The target was a cupin domain-containing protein from Halobacteriales.

Target sequence: MEFTDESERSVAGPRVVRTADVPLVDLSERDDVRPTVDIRPVDEMLGLAQLGAKLWHFRPGEEIGFHAHTAEEELYYVLEGEFSLKLGSADDPTYETVGPGTFFAALPREPHGHRCVGDEPGVVLAVGASTGEDDEVFDPHSPN

Starting nanobody, numbered sequentially along the chain: EVQLVESGGGLVQAGGSLRLSCVASGIDVEEHLLAWYRQPPGNERDWVATIYLNAISYADSVKGRFTVSRDNAKNTLYLQMNSLEPEDTATYYCWDSRSRIWGQGTLVTVSS

Here is the predicted structure of the unmutated complex.
């Protein structure tokens, strides 16, 4: 019988999860978290180290408000529902309504936000990563 | 160093109950996504249940029979297994997402 170091076996995490198996965390009752949109923490479920990855579940009218990251690059994909995207600078934002099958992105320090519009719920995949610098979220109307 | 240590496995008759424990060190169980998995003899490791903050999810095969809970003061995750069936026979593991660490496992054998 070959001796195996249990710490080596314990590093290998799960590689495959189904969406329904990732818990849906209701943030609406939390006082210490914004936004309060429900999430499925796919990154945590898979044990990702370098990527953040969440599914955001929006009720109609819910939003990820206009914000920016100092270091994190974010990629989004709309799976369900319609969203009004707020992009560009705080002084001159642009708005675009998008539906399922749409990617959008924010590089570091690029303000962005999205609101679920219409009468149906929405689902957005959000993936984020940074180059190893500490990341902070900030209000584009009060930069620095 | 993160460690997860499962215990409470054993032999139990079908229809019986068993409670598994996973004692954690190096993490706070209240702040981490933690999961139970099981590996039946000769098979792949299957997901059983996950707890993160106030959300819990269960595999369909155990829903209504198994309950996950945690005791933050003891830094321990529990799996209460009721109405056990021979198909529940497996080595049960707890897993921490942030550290990506598995425990050593505890064997549950359900006799018919």
């Amino acid at each position: 019988m070959e001796f195996t170091d249990e710490s080596e076996r314990s590093v290998a995490g799960p590689r495959v999860v189904r969406t329904a198996d990732v818990p849906l965390v209701d943030l609406s009752e939390r006082d210490d978290v914004r936004p309060t949109v429900d999430i499925r923490p796919v990154d945590e479920m898979l044990g990702l180290a370098q990527l953040g990855a969440k599914l955001w579940h929006f009720r109609p009218g819910e939003e990820i408000g206009f914000h920016a990251h100092t270091a994190e690059e974010e990629l989004y994909y709309v799976l369900e529902g319609e969203f009004s995207l707020k992009l560009g600078s705080a002084d001159d934002p642009t708005y675009e309504t998008v539906g399922p099958g749409t990617f959008f992105a924010a590089l570091p320090r690029e303000p962005h936000g999205h609101r679920c519009v219409g009468d149906e719920p929405g689902v957005v995949l959000a993936v984020g990563a940074s180059t190893g610098e500490d990341d902070e979220v900030f209000d584009p109307h009060s930069p620095n | 160093e993160v460690q997860l240590v499962e215990s409470g496995g054993g032999l139990v008759q079908a229809g019986g109950s068993l409670r598994l424990s996973c004692v954690a060190s190096g993490i706070d169980v209240e702040e981490h996504l933690l999961a139970w998995y099981r590996q039946p003899p000769g098979n792949e490791r299957d997901w059983v249940a996950t707890i993160y903050l106030n959300a819990i999810s269960y595999a369909d095969s155990v829903k209504g029979r198994f309950t996950v809970s945690r005791d933050n003061a003891k830094n321990t995750l529990y799996l209460q297994m009721n109405s056990l069936e021979p198909e529940d026979t497996a080595t049960y593991y707890c897993w921490d997402s942030r550290s990506r660490i598995w425990g050593q496992g505890t064997l549950v054998t359900v006799s018919s």

All structures and binding effects described here came from computation rather than measurement.

The first variant combined Y52->R and L53->Y in CDR2 with S97->D and I101->P in CDR3. In the starting design, its parent, Y52 lay against target P41, L53 met target V25, S97 hydrogen-bonded to target E44, and I101 made no lasting contact. The mutant was predicted to bind far less avidly and could not be placed reliably. Aspartate may have repelled E44, although no edit was isolated.

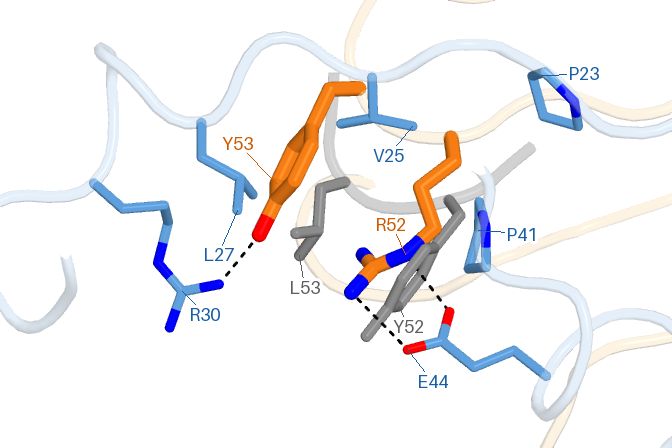
Y52->R and L53->Y near target V25, P41 and E44, with old side chains gray, new ones orange and target residues blue. Dashes in these pictures mark polar contacts in a single prediction; the text follows the consensus of the predictions, so the two can differ.

A55->P replaced a CDR2 alanine resting on target V25. With proline introduced, the modelled complex was much weaker and its geometry uncertain. Proline restricts the backbone and removes its amide hydrogen, which may have distorted the loop.

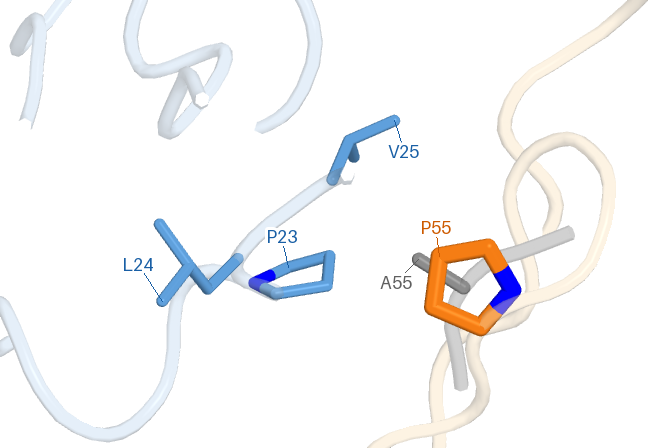
A55->P beside target P23, L24 and V25.

Next came L33->W, A55->Y, W95->R and I101->L. L33, in CDR1, had touched target E44 and M45, A55 target V25, and W95 target G13, P14, M45 and G47; I101 had no steady partner. By the model's reckoning, this was a far weaker binder, with no dependable orientation. Crowding at 33 or 55, or loss of the broad tryptophan ring, could have been responsible.

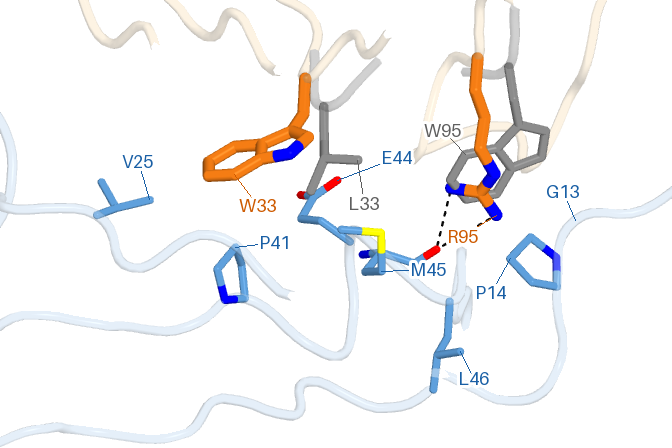
L33->W and W95->R near target P14, E44 and M45.

L33->N, T50->N, S57->V and S97->K altered residues around the target's short helices. L33 and S97 had met target E44, L33 and T50 target M45, and S57 had hydrogen-bonded to the target D21 backbone. Affinity was estimated to be far below the parent's, and no clear arrangement emerged. Asparagines plausibly suited the nonpolar methionine poorly, and valine lacks serine's hydroxyl.

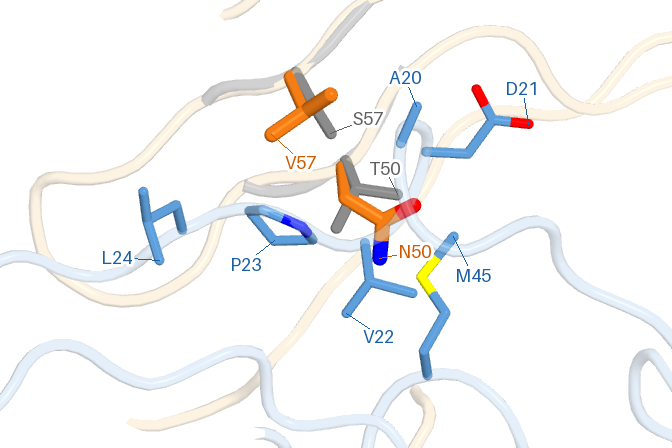
S57->V and T50->N, overlaid on the parent's pose, near target D21, P23 and M45.

Y52->K exchanged the ring lying on target P41 for a flexible, positively charged chain. Under this edit, predicted binding was better. The lysine touched target V25 and formed a salt bridge with target E44, which probably outweighed the lost ring contact. This variant became the parent.

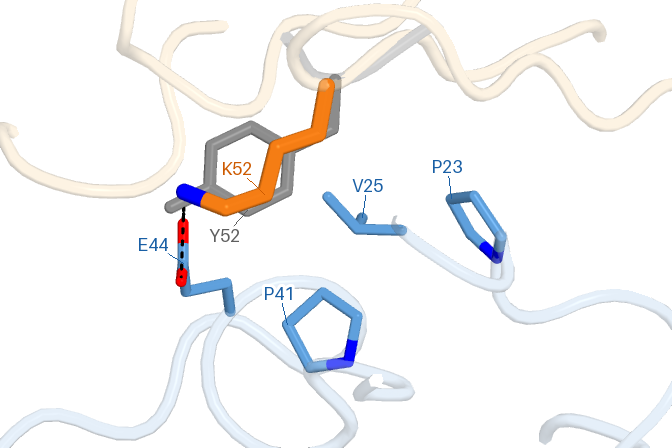
Y52->K among target P23, V25, P41 and E44.

K52->F, A55->R, W95->H and R100->M were then made together. K52 had paired with target E44, A55 had touched target V25, and W95 and R100 had adjoined target G47. The mutant was expected to bind much less avidly, and its position was unresolved. Phenylalanine could not keep the salt bridge, though the other edits may have mattered as much.

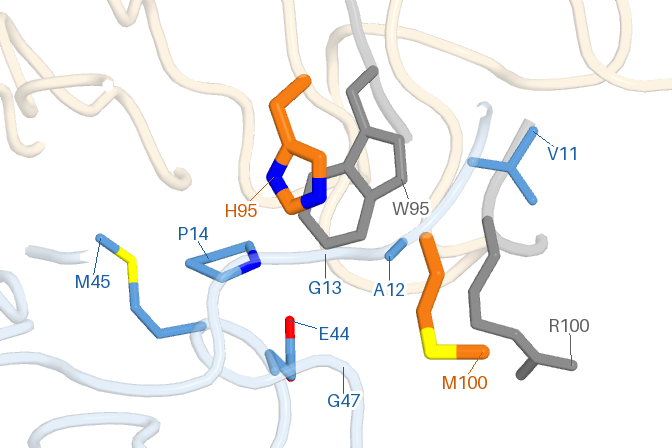
W95->H and R100->M near target G13, M45 and G47.

Another variant carried L53->N, I56->L, S57->G and R100->N. L53 had touched target V25, I56 had grazed target P23, S57 had bonded to target D21, and R100 had met target G47. With these edits, the computed complex was weaker. The binder shifted: L56 and N100 gained backbone hydrogen bonds to target D26 and G13, respectively, but N53 disengaged, G57 lost the D21 bond, and framework W47 left target M45. The new bonds apparently did not repay those losses.

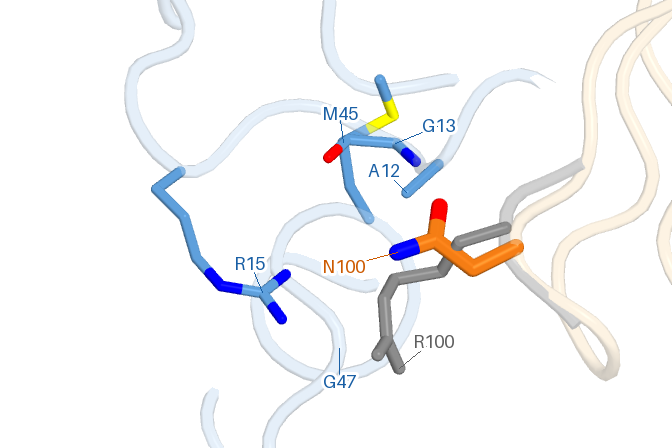
R100->N near target G13 and G47, with the parent overlaid on the new pose.

K52->Y, L53->Y, S57->T and S97->G followed. K52 had contacted target V25 and E44, L53 target V25, S57 target D21 and P23, and S97 target E44. The model judged this a stronger binder than the parent. Y52 lay across target P23, V25 and P41, Y53 extended over target V25, L27 and R30, and T57 kept the D21 backbone bond while adding close contact there. G97 made little contact, but binder R98 and E30 formed salt bridges with target E44 and R30, respectively, and L33 gained a backbone hydrogen bond to E44. Broader nonpolar coverage and new charge pairs probably both helped, though no edit could be credited alone. All four edits passed into the new parent.

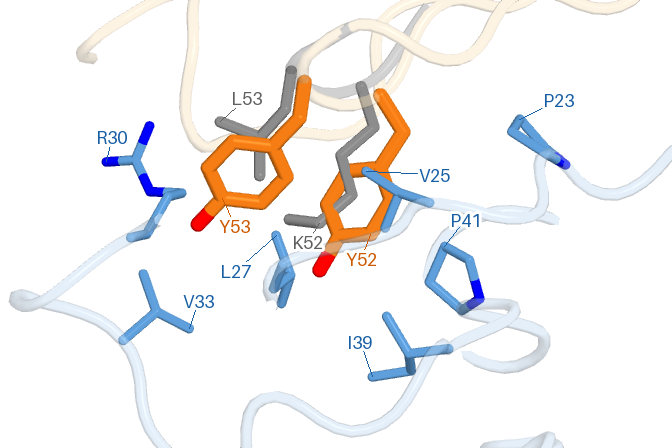
K52->Y and L53->Y against target P23, V25, L27, R30 and P41.

L33->F, Y52->K, T57->I and G97->R came next. L33 had touched target P41, E44 and M45, Y52 target P23, V25 and P41, and T57 target D21 and P23, while G97 had skirted target E44. Estimated affinity was much lower, and the binder had no reliable placement. Since lysine at 52 had helped earlier, the accompanying edits or the changed background probably mattered.

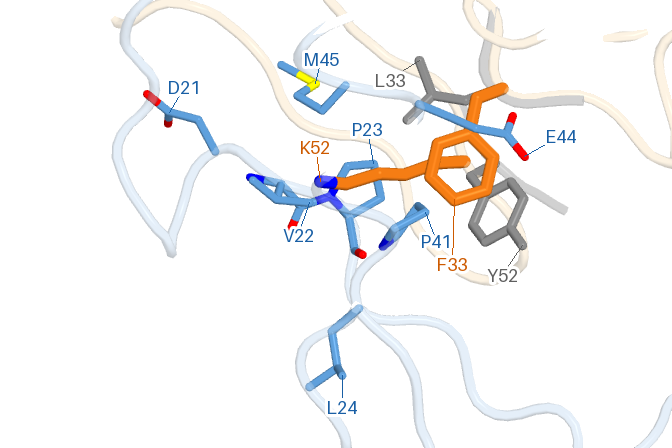
Y52->K and L33->F, overlaid on the parent's pose, near target P23, P41 and E44.

L33->E, T57->L, Y58->H and R100->G changed L33 beside target E44, T57 and the lightly engaged Y58 at target D21, and R100 against target G47 and A49. Under these edits, modelled binding was far worse, leaving the orientation in doubt. Glutamate beside E44 may have been repulsive, and leucine lacked threonine's hydroxyl.

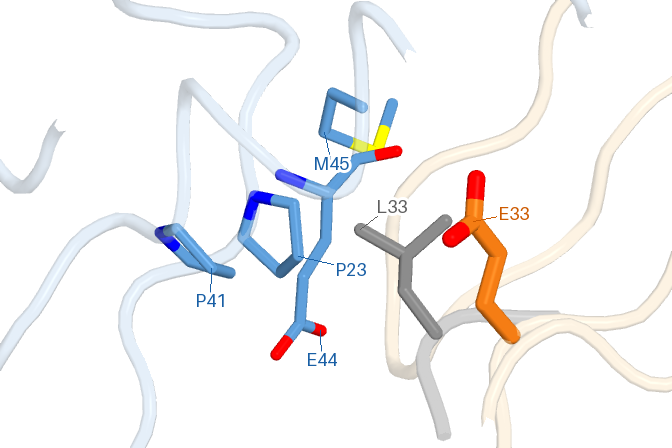
L33->E near target P41, E44 and M45.

L33->E was also combined with T50->F, Y52->W and R100->Y. L33 and T50 had shared target M45, Y52 had covered target P23, V25 and P41, and R100 had met target G47 and A49. This mutant was predicted to bind far less avidly, again without a trustworthy arrangement. The larger rings may have crowded the interface, or the glutamate may have been at fault.

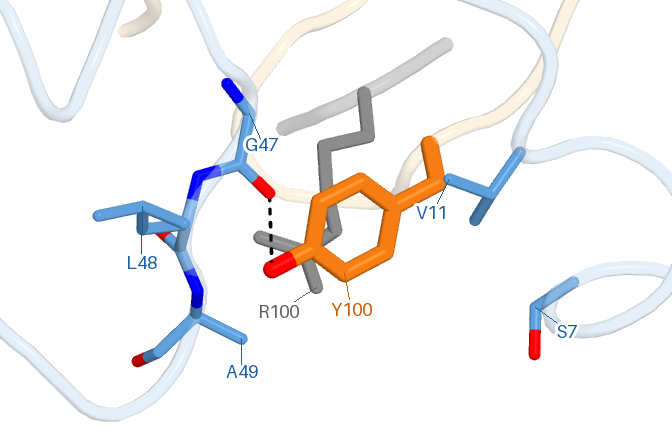
R100->Y near target V11, G47 and A49.

A55->S added a hydroxyl to the alanine touching target P23 and V25. With serine introduced, the complex was predicted to be about as tight as the parent's. S55 retained P23 and traded the V25 contact for a hydrogen bond to the target L24 backbone, apparently an even exchange. The parent kept alanine.

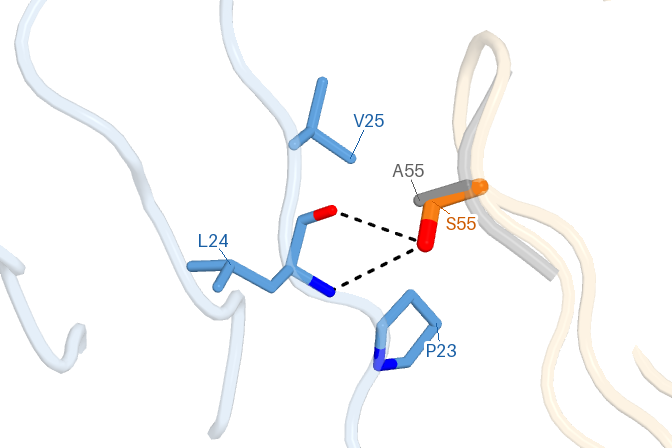
A55->S beside target P23, L24 and V25.

A further variant joined H32->K, L33->H, W95->K and R100->L. H32 had brushed target E44, L33 had touched target P41, E44 and M45, W95 target G13, M45 and G47, and R100 target G47 and A49. By the model's reckoning, it was a far weaker binder, with no settled position. Polar replacements for the hydrophobic residues around M45 offered one possible explanation.

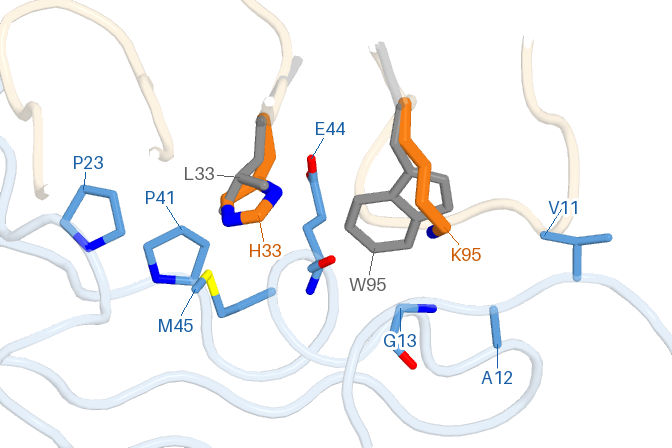
L33->H and W95->K, overlaid on the parent's pose, near target G13, E44 and M45.

Y53->L and G97->S restored starting residues, alongside A55->G and T57->V. Y53 had spanned target V25, L27 and R30, A55 had touched target P23 and V25, T57 had bonded to target D21, and G97 had made little contact. Affinity was estimated to be lower than the parent's. L53 reached only V25, G55 hardly engaged, V57 lost the hydrogen bond, and binder E30 lost its salt bridge. New bonds from S97 and N54 to the target backbone at E44 and D26 seemingly failed to compensate.

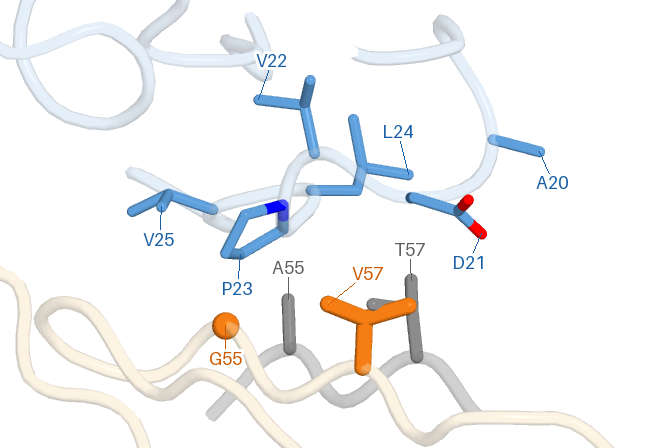
T57->V and A55->G near target D21, P23 and V25.

N54->I changed a CDR2 residue that only grazed target V25. Under this edit, computed binding was far worse. Isoleucine remained just as peripheral, so the contacts did not explain the result; its branched side chain may have strained the CDR2 turn.

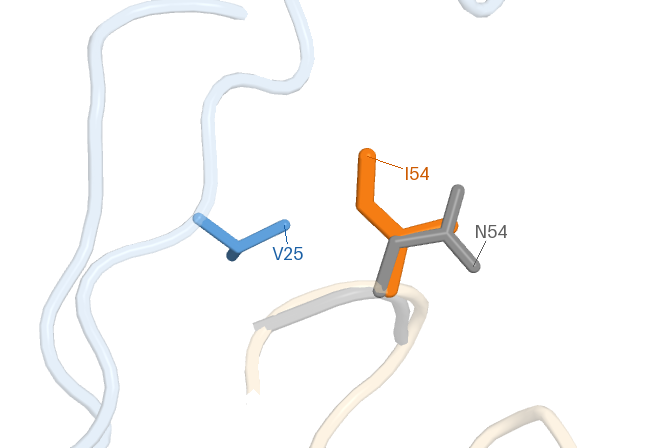
N54->I beside target V25.

L33->V shortened the side chain touching target P41, E44 and M45. The mutant was expected to bind much as the parent did. Valine kept P41, E44 and the backbone hydrogen bond, which apparently sufficed, although it no longer reached M45 and Y53 left target L27. Leucine was retained.

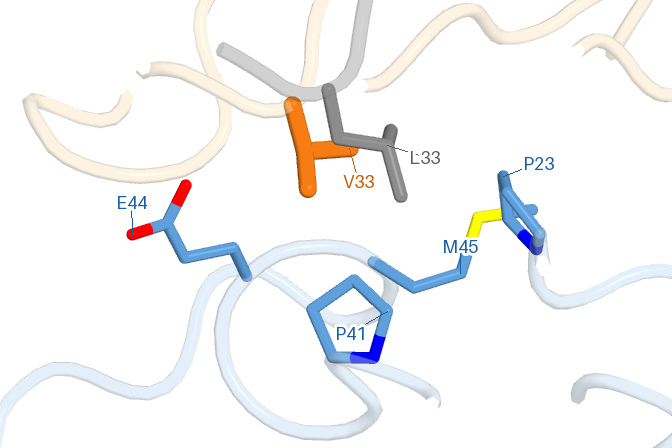
L33->V near target P41, E44 and M45.

N54->D placed a negative charge at the edge of target V25. With aspartate introduced, the modelled complex was about as tight, although the salt bridge from binder E30 to target R30 disappeared. D54 still made little contact, and its asparagine-like shape may have preserved the turn. The edit was not kept.

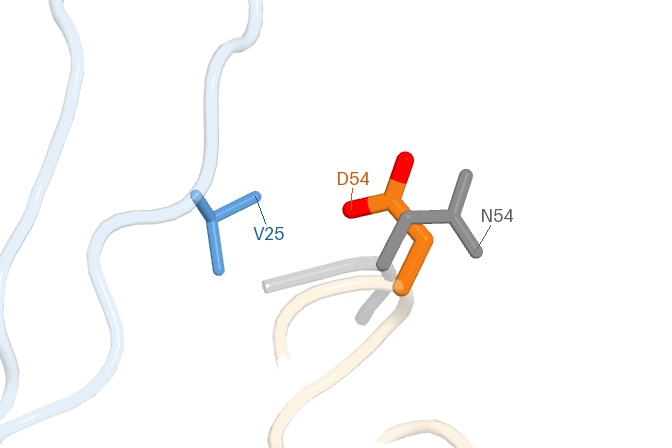
N54->D beside target V25.

H32->R replaced a CDR1 histidine in slight contact with target E44. The model rated the variant about as good a binder as the parent, which was retained. Arginine formed no salt bridge and remained marginal, probably explaining its lack of effect.

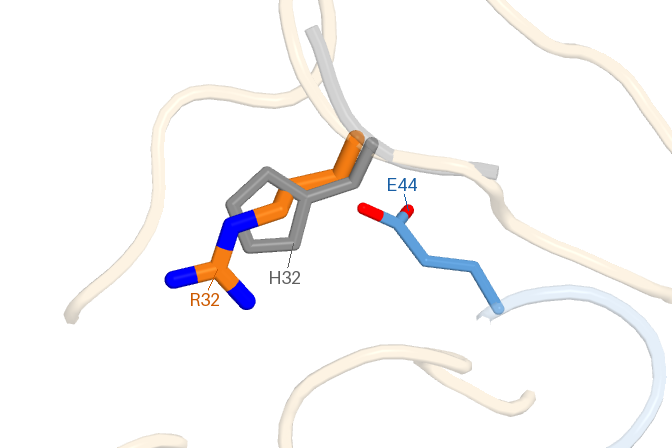
H32->R beside target E44.

The best design overall was therefore the eighth variant, which differed from the start by L53->Y, S57->T and S97->G. It was predicted to bind far better than the starting nanobody, with moderate confidence in its interface.

Final sequence: EVQLVESGGGLVQAGGSLRLSCVASGIDVEEHLLAWYRQPPGNERDWVATIYYNAITYADSVKGRFTVSRDNAKNTLYLQMNSLEPEDTATYYCWDGRSRIWGQGTLVTVSS

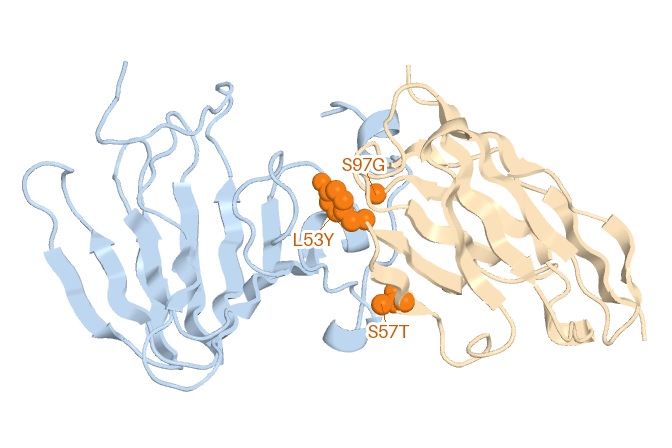
The final complex, with the target pale blue, the binder pale orange and side chains differing from the start as orange spheres.

The predictions favored a binder that covered the target's nonpolar P23, V25, L27 and P41 with tyrosines at 52 and 53, although lysine at 52 served in the starting background. They favored a small residue at 55, alanine or serine, and a hydroxyl at 57 for the target D21 backbone. Target M45 was enclosed by binder L33, W47, T50 and W95, with valine also tolerated at 33, and R100 lay against target G47 and A49. Binder R98, E30 and D60 paired with target E44, R30 and R18, respectively, though the R30 bridge appeared dispensable. Position 54 suited asparagine or aspartate.

The clearest edits to avoid were proline at 55 and isoleucine at 54. Aromatic or polar residues at 33, and replacements of T50, W95 or R100, also accompanied predicted losses, but only in combinations, so their individual costs remained uncertain.